# Nanobody designs against a Hymenobacteraceae acyl carrier protein

The starting design is a nanobody modelled against an acyl carrier protein from Hymenobacteraceae. All structures and binding effects here are computed predictions, not experimental measurements.

Target sequence: MYDVSSLVRFELARLISKRRQKDLSQVLYSSSFSQLELGLVDVIDLLFEIEQQYFIHVPDKYLVHSLEDVVSLICGNSAPEPFSYQSSAAGKALCF

Starting nanobody: EVQLVESGGGLVQAGGSLRLSCVASGITFGLFFMAWYRQPPGNERDWVATIIGERTYYADSVKGRFTVSRDNAKNTLYLQMNSLEPEDTATYYCWDIPRNIWGQGTLVTVSS

In silico complex, binder last:
């Protein structure tokens, strides 16, 4: 069984691998974009490509340093959800 | 404001089919990171399927029987459920992952 954050991570890693010609396992195992030898301009361009591909917004792109940062922005792992519309805590627990 | 509304649930005999709809309002294109979950009566919520961009993923218990699809023109996510079994009885929810918004759920009851 896959949790949602692992699926998001995998699909983002696939995109990065394709767009920057990096080995997929290298992307998955790197702790930062700098370990992938991606500079600031490369990262900002990559984040724009992600926004266009998935119709999402990535704020403060210069603060994004890793694949995990992008996953957290998409899945909300670093921010609790205070709204009453959330049906359970399981949704929060599924995006790690 | 963004809202998700599920529909299409109901009573169906085992072996039957249903198609659930999840209509999104208040968004332009937010259906690229979506999931379906279900909560059987008296049990915890279980993951059913996830769609990320053009790729779909399924729980083993539904693989081959359930299909997720998307109609961008209608801002609607679908869950086609075939070969339904009594253990598929649950309230089904759609989830907009980046916005962390859940629908109210739609009840599916599969009788033997």
């Amino acid at each position: 069984m896959y949790d949602v954050s692992s699926l998001v991570r995998f699909e983002l890693a696939r995109l990065i691998s394709k767009r920057r010609q990096k080995d997929l396992s290298q992307v998955l195992y790197s702790s930062s974009f700098s370990q992938l030898e991606l500079g600031l301009v490369d990262v900002i361009d990559l984040l724009f490509e992600i926004e266009q591909q998935y119709f999402i917004h990535v704020p403060d792109k210069y603060l994004v340093h890793s694949l995990e940062d992008v996953v957290s922005l998409i899945c909300g792992n670093s921010a609790p959800e205070p709204f009453s519309y959330q049906s359970s805590a399981a949704g929060k627990a599924l995006c790690f | 404001e963004v809202q998700l509304v599920e529909s299409g649930g109901g009573l169906v005999q085992a072996g039957g089919s249903l198609r659930l709809s999840c209509v999104a309002s208040g968004i332009t294109f937010g259906l690229f990171f979506m999931a379906w979950y279900r909560q059987p009566p008296g049990n915890e919520r279980d993951w059913v399927a996830t769609i990320i961009g053009e790729r779909t993923y399924y729980a083993d218990s539904v693989k081959g029987r359930f299909t997720v699809s998307r109609d961008n023109a209608k801002n609607t996510l679908y869950l086609q459920m075939n070969s339904l079994e009594p253990e598929d009885t649950a309230t089904y929810y759609c989830w907009d992952i980046p916005r962390n918004i859940w629908g109210q759920g739609t009840l599916v009851t599969v009788s033997s």

Numbering is sequential along each chain, not by an antibody scheme.

The nanobody covers a largely hydrophobic surface. Its CDR1 residues F29, F32 and F33 gather around target Y54 and F55, with F33 also reaching target V8, I56 and I74. In CDR2, T50, I52 and Y57 lie along the target helix bearing L7, while R55 forms a salt bridge with target E11 but sits near the like-charged R14. CDR3 meets target V4, I56, I74, C75 and C95, and framework Y37 and W47 touch target V4 and L7, respectively.

Each design changes nanobody residues in the running best, which begins as this starting design.

## Design 1

F29Y alters a CDR1 ring resting on target F55. In CDR2, I52M replaces a contact with target L7, V8 and E11, and G53A adds a methyl near target Y54. Predicted binding is reduced, and the starting design stays. No reliable pose emerges, so the cause is unclear.

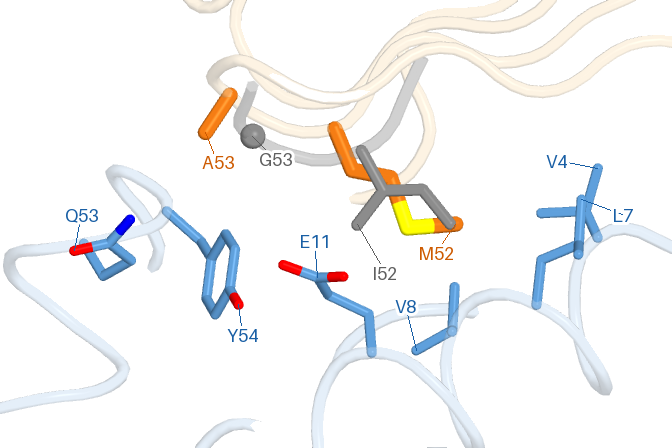
I52M and G53A near target L7, V8, E11 and Y54, with old side chains gray, new ones orange and target residues blue. Each close-up shows one of several predicted models, with close polar atoms joined by dashes; the text follows the consensus of the predictions, so the two can differ.

## Design 2

F32T removes a ring from target Y54 and F55, I52V shortens the side chain on target L7, V8 and E11, and P98Y replaces a CDR3 proline touching target I56. The design comes out far ahead in the prediction and becomes the running best.

T32 and V52 keep those partners, and T32 adds a hydrogen bond to the target Y54 backbone. Y98 spans target I56 and I74 and hydrogen-bonds to the target H57 backbone. The pose shifts: nanobody Y57 reaches target Y2, while Y37, W47 and R55 lose their packing against target V4, L7 and E11, respectively. Pairing hydrophobic contact with backbone hydrogen bonds may explain the gain, though no single change can be credited.

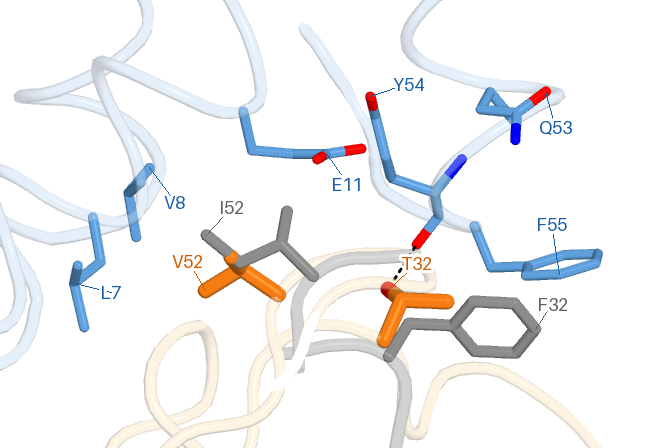
I52V and F32T with target L7, V8, E11, Y54 and F55.

## Design 3

F29Y adds a hydroxyl beside target F55, and Y98W enlarges the ring that touches target I56 and I74 and bonds to the H57 backbone. The pair is computed to be unfavorable and is dropped. Y29 keeps its contact, but W98 only leans against target H57, and T32 loses target F55. Extra bulk may not make up for the missing hydrogen bond.

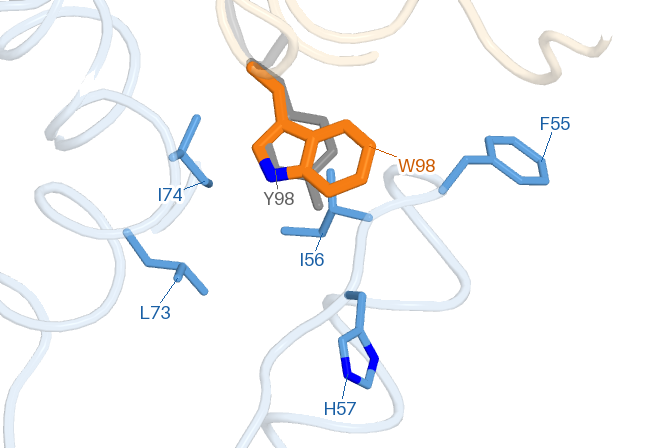
Y98W among target I56, H57, L73 and I74.

## Design 4

In CDR1, G30L adds bulk where glycine grazes target F55, and F33G removes the ring contacting target V8, Y54, I56 and I74. Predicted binding is greatly reduced, and Design 2 stands. The binder cannot be placed reliably. Emptying a central hydrophobic site is a plausible cause, though L30 may contribute.

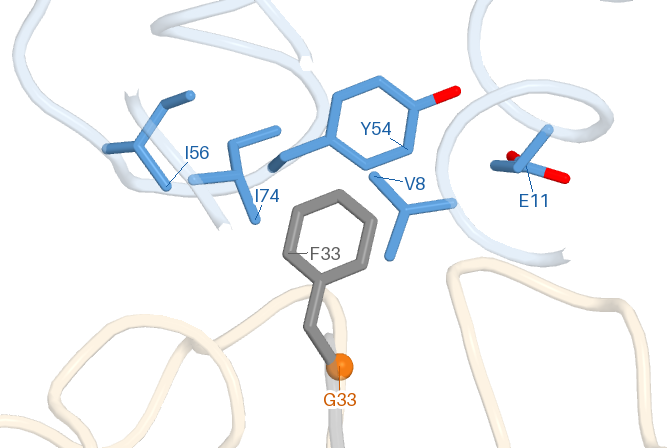
F33G, laid onto the earlier pose, with target V8, Y54, I56 and I74.

## Design 5

T32I removes the hydroxyl from a residue bonded to the target Y54 backbone, and Y57D puts an acid where a ring meets target Y2 and L7. The result is far inferior by the score and is discarded. Its pose is uncertain, but aspartate would be a poor partner for those hydrophobic side chains.

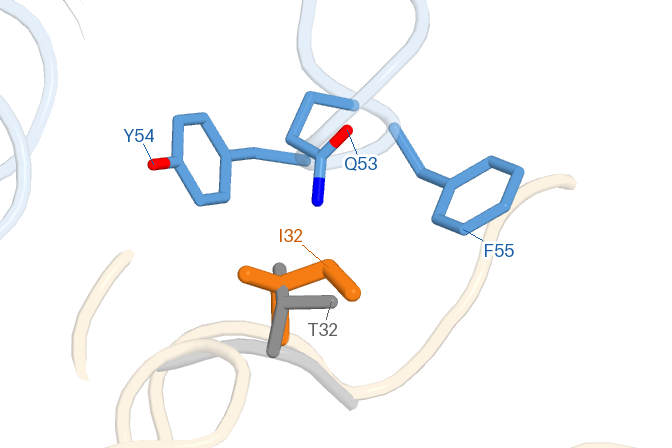
T32I, laid onto the earlier pose, beside target Y54 and F55.

## Design 6

Y57R replaces the ring on target Y2 and L7, while Y98L replaces the one at target I56, I74 and H57. This design falls far behind in the prediction, leaving Design 2 in place. No dependable pose is found. Losing aromatic contacts on both sides of the interface may be too costly.

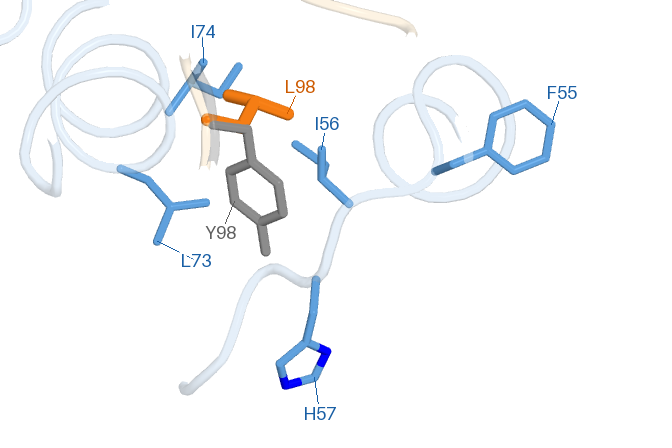
Y98L, laid onto the earlier pose, near target I56, H57 and I74.

## Design 7

F29Y alters the ring on target F55, and T32Y replaces the threonine that touches target Y54 and F55 and bonds to the Y54 backbone. Predicted binding is improved, making this the running best.

Y29 only brushes target F55, and Y32 rests against target Y54 without the hydrogen bond, so that bond appears dispensable. The contacts do not explain the gain, although a tyrosine ring is a reasonable match for this aromatic patch.

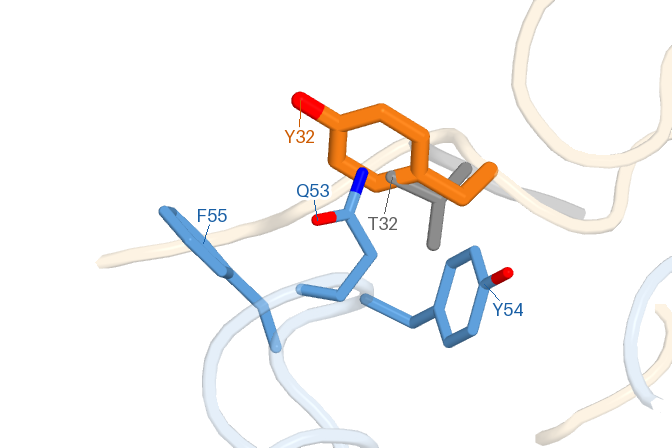
T32Y beside target Q53, Y54 and F55.

## Design 8

V52L lengthens the side chain on target L7, V8 and E11. Y98E replaces the tyrosine that now touches target I56, L73 and I74 and bonds to the H57 backbone. The changes are computed to be strongly unfavorable and are not kept. The pose is unresolved, but burying a carboxylate among aliphatic residues is probably expensive.

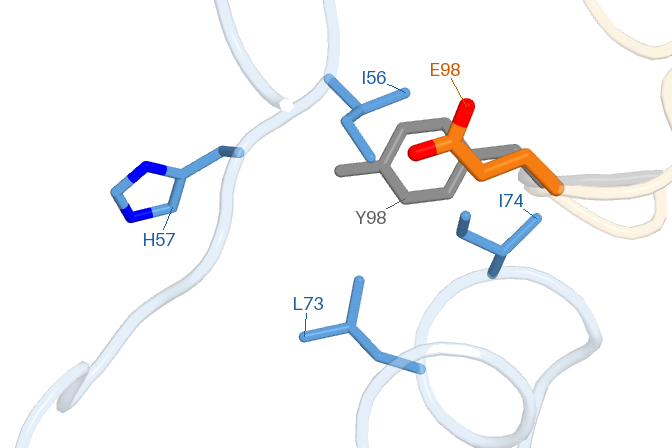
Y98E, laid onto the earlier pose, with target I56, H57, L73 and I74.

## Design 9

T50S removes a methyl from a contact with target L7, and N100D charges a CDR3 residue that skims target S78, A79 and P80. The design comes out behind in the prediction, so Design 7 remains. D100 meets target K92, but S50 hardly reaches target L7, and nanobody W95 loses a contact with target L94. The thinner hydrophobic packing may outweigh the new contact.

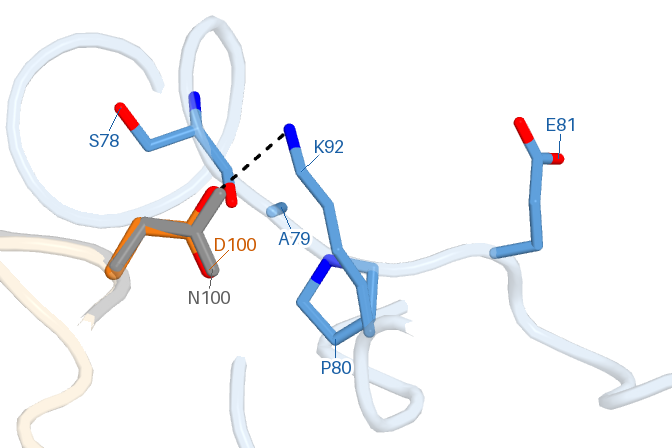
N100D near target S78, A79, P80 and K92.

## Design 10

V52L extends the contact with target L7, V8 and E11, G53Y adds a ring where glycine grazes target E11 and Y54, and Y98Q removes the ring from target I56, L73 and I74. Predicted binding drops sharply, and the changes are discarded. Without a trustworthy pose, crowding in CDR2 and loss of the CDR3 tyrosine both remain possible causes.

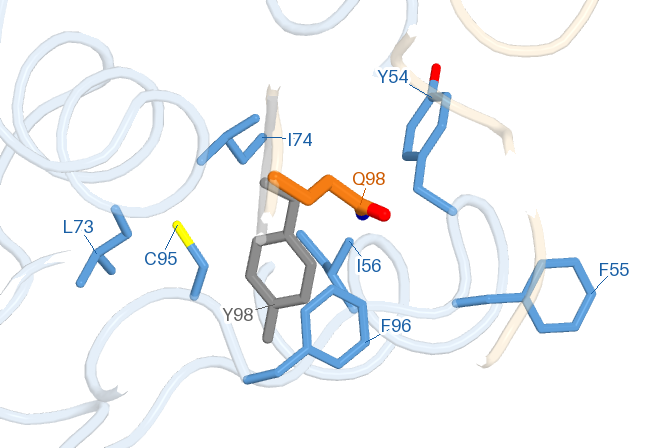
Y98Q with target Y54, I56, L73 and I74.

## Design 11

G30V adds a branched side chain close to target Y54 and F55, and I97L reshapes a CDR3 contact with target V4 and C75. By the score this is far inferior, and Design 7 holds.

V30 touches target F55, while L97 meets target V4, V8 and C95 and makes a backbone hydrogen bond to target S78. These contacts do not account for the loss. CDR1 may need a backbone shape that glycine allows.

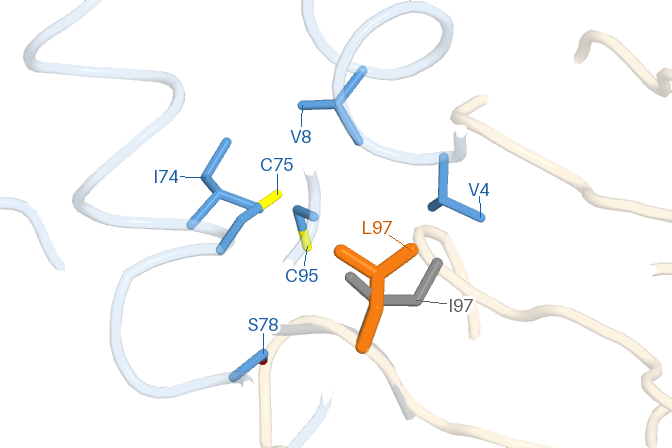
I97L among target V4, V8, C75, S78 and C95.

## Design 12

Y57E replaces the ring on target Y2 and L7, and R99M replaces a CDR3 arginine hydrogen-bonded to the target F55 backbone. The prediction puts this design far behind, and it is dropped. The binder has no reliable placement. A charge again faces hydrophobic partners, and methionine cannot replace arginine's side-chain hydrogen bonding, so either could be responsible.

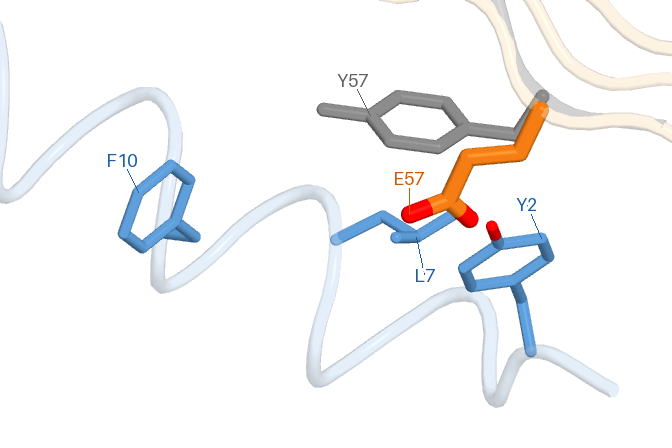
Y57E, laid onto the earlier pose, near target Y2, L7 and F10.

## Design 13

T50Y enlarges a small CDR2 contact with target L7, and W95N replaces a CDR3 tryptophan touching target L94. The pair is computed to be favorable and becomes the running best.

Y50 spreads across target Y2, V4 and L7, while N95 has no lasting contact. As the pose shifts, nanobody R55 trades target R14 for F10, and I97 leaves target V4. Broader hydrophobic coverage and less contact between like charges may both help, and removing the tryptophan may make room for the tyrosine.

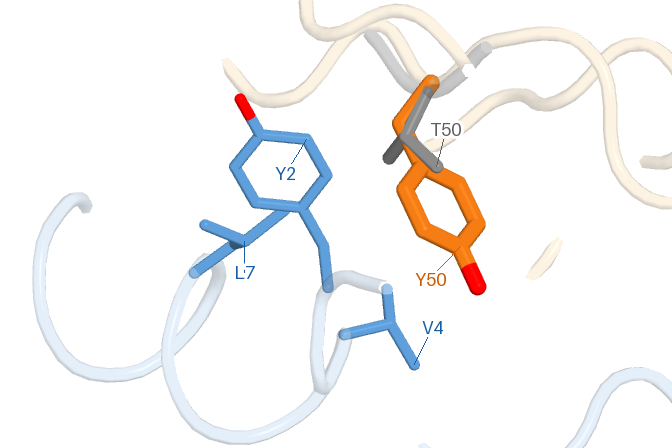
T50Y with target Y2, V4 and L7.

## Design 14

Y50M replaces the ring on target Y2, V4 and L7, and R55L removes the charge from a contact with target F10. Predicted binding is reduced, so Design 13 stays. In a shifted pose, L55 touches target F10 and R14, and I97 regains target V4. M50 keeps target V4 and L7 but misses Y2, suggesting that the ring's wider reach matters.

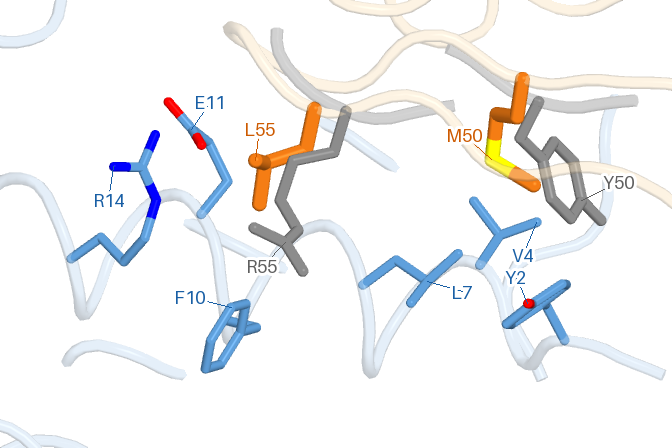
Y50M and R55L with target Y2, V4, L7, F10 and R14.

## Design 15

Y29S and Y32D replace the rings at target Y54 and F55, while Y98E replaces the one at target I56, I74 and H57. This design is far inferior by the score and is set aside. No convincing pose is found, probably because smaller polar or charged groups cannot cover these hydrophobic patches.

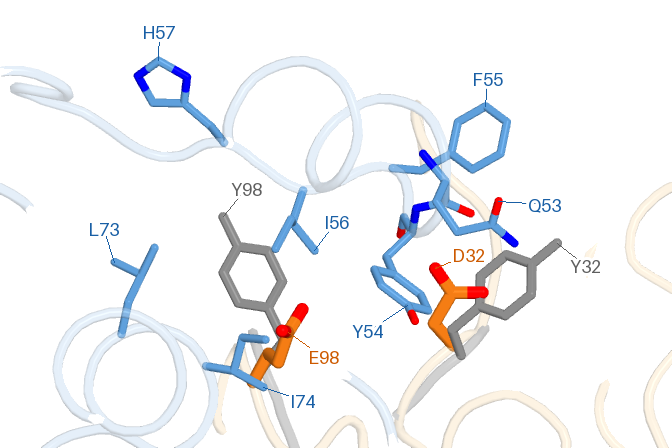
Y98E and Y32D, laid onto the earlier pose, near target Y54, F55, I56 and I74.

## Design 16

Y98F removes only the hydroxyl from the tyrosine bonded to the target H57 backbone, and N100M changes a residue with no persistent contact. Predicted binding is much reduced, and Design 13 remains.

F98 still touches target I56 and I74 but loses the hydrogen bond, and M100 just brushes target G76. The pose shifts, and nanobody R55 leaves target F10. This suggests the hydroxyl is an anchor, although the methionine's effect cannot be separated.

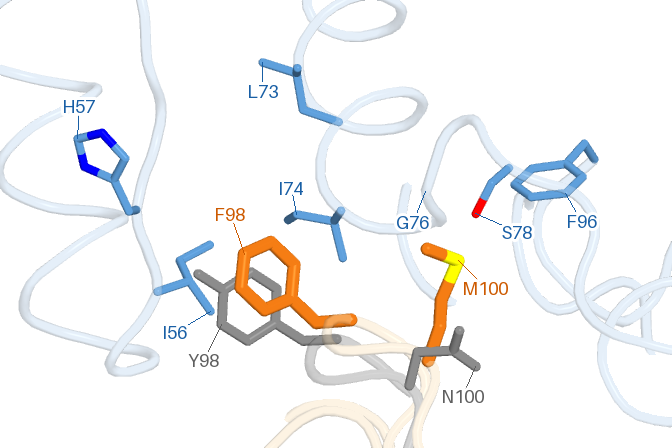
Y98F and N100M with target I56, H57, I74 and G76.

## Design 17

Y29T shrinks the side chain on target F55, and G30A adds a methyl near target Y54 and F55. The combination is computed to be highly unfavorable and is not carried forward. Its pose is uncertain. Lost aromatic contact could be the cause, as could a loop that depends on glycine.

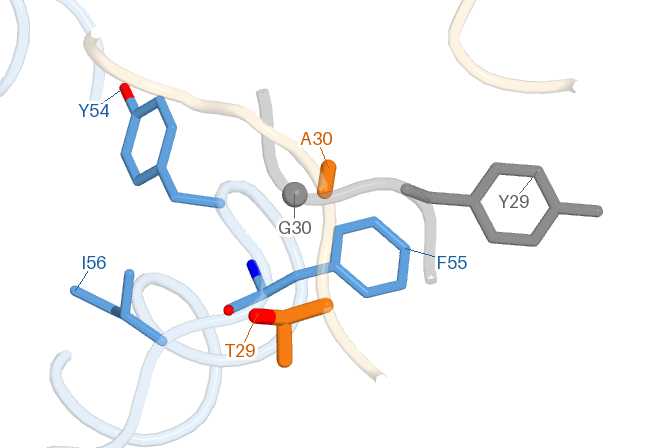
Y29T and G30A, laid onto the earlier pose, beside target Y54, F55 and I56.

## Design 18

Y57V replaces the ring on target Y2 and L7, and Y98I replaces the tyrosine at target I56, I74 and H57. The design comes out far behind in the prediction and is dropped.

V57 keeps both partners, but I98 retains only target I74. The pose shifts, with I97 gaining target V4 and F33 losing target I74. Hydrophobicity alone seems insufficient at position 98.

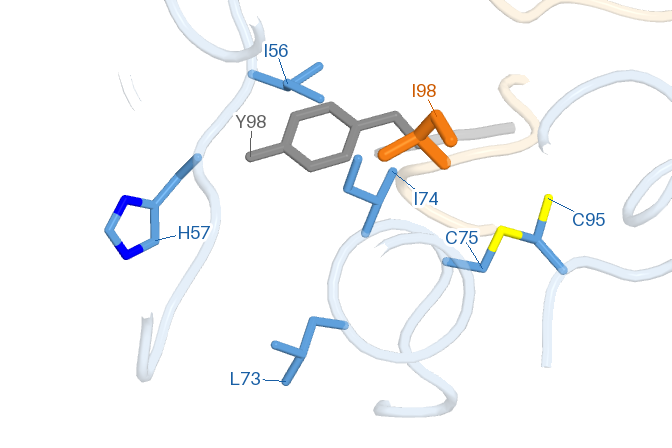
Y98I among target I56, H57, L73 and I74.

## The resulting design

Design 13 is the best overall, with a confidently modelled interface and predicted binding far above the start. It carries F29Y, F32Y, T50Y, I52V, W95N and P98Y.

Final nanobody: EVQLVESGGGLVQAGGSLRLSCVASGITYGLYFMAWYRQPPGNERDWVAYIVGERTYYADSVKGRFTVSRDNAKNTLYLQMNSLEPEDTATYYCNDIYRNIWGQGTLVTVSS

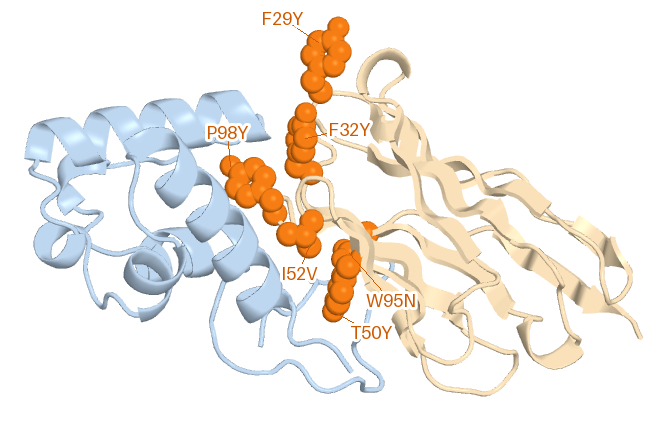
The final complex, with the target pale blue, the nanobody pale orange and side chains that differ from the start as orange spheres.

## What this target wants

The predictions favor aromatic coverage of hydrophobic patches, supported by hydrogen bonds to the target's backbone. Every design combines changes, so preferences at individual positions are inferences.

The most consistent preference is tyrosine at nanobody position 98, where the ring covers target I56 and I74 and the hydroxyl can reach the target H57 backbone. Every design replacing it falls behind in the prediction, even with phenylalanine or tryptophan. Beside it, R99 supplies a hydrogen bond to the target F55 backbone.

In CDR1, the predictions favor tyrosines at 29 and 32 against target Y54 and F55, with F33 bridging target V8, Y54 and I74. In CDR2, they favor tyrosines at 50 and 57 over target Y2 and L7, with Y50 also covering target V4 and paired with asparagine at nanobody position 95. A compact valine at 52 suits target L7, V8 and E11.

The predictions argue against charges at nanobody positions 32, 57 and 98, longer side chains at 52, replacing the glycines at 30 and 53, and stripping the ring from 33.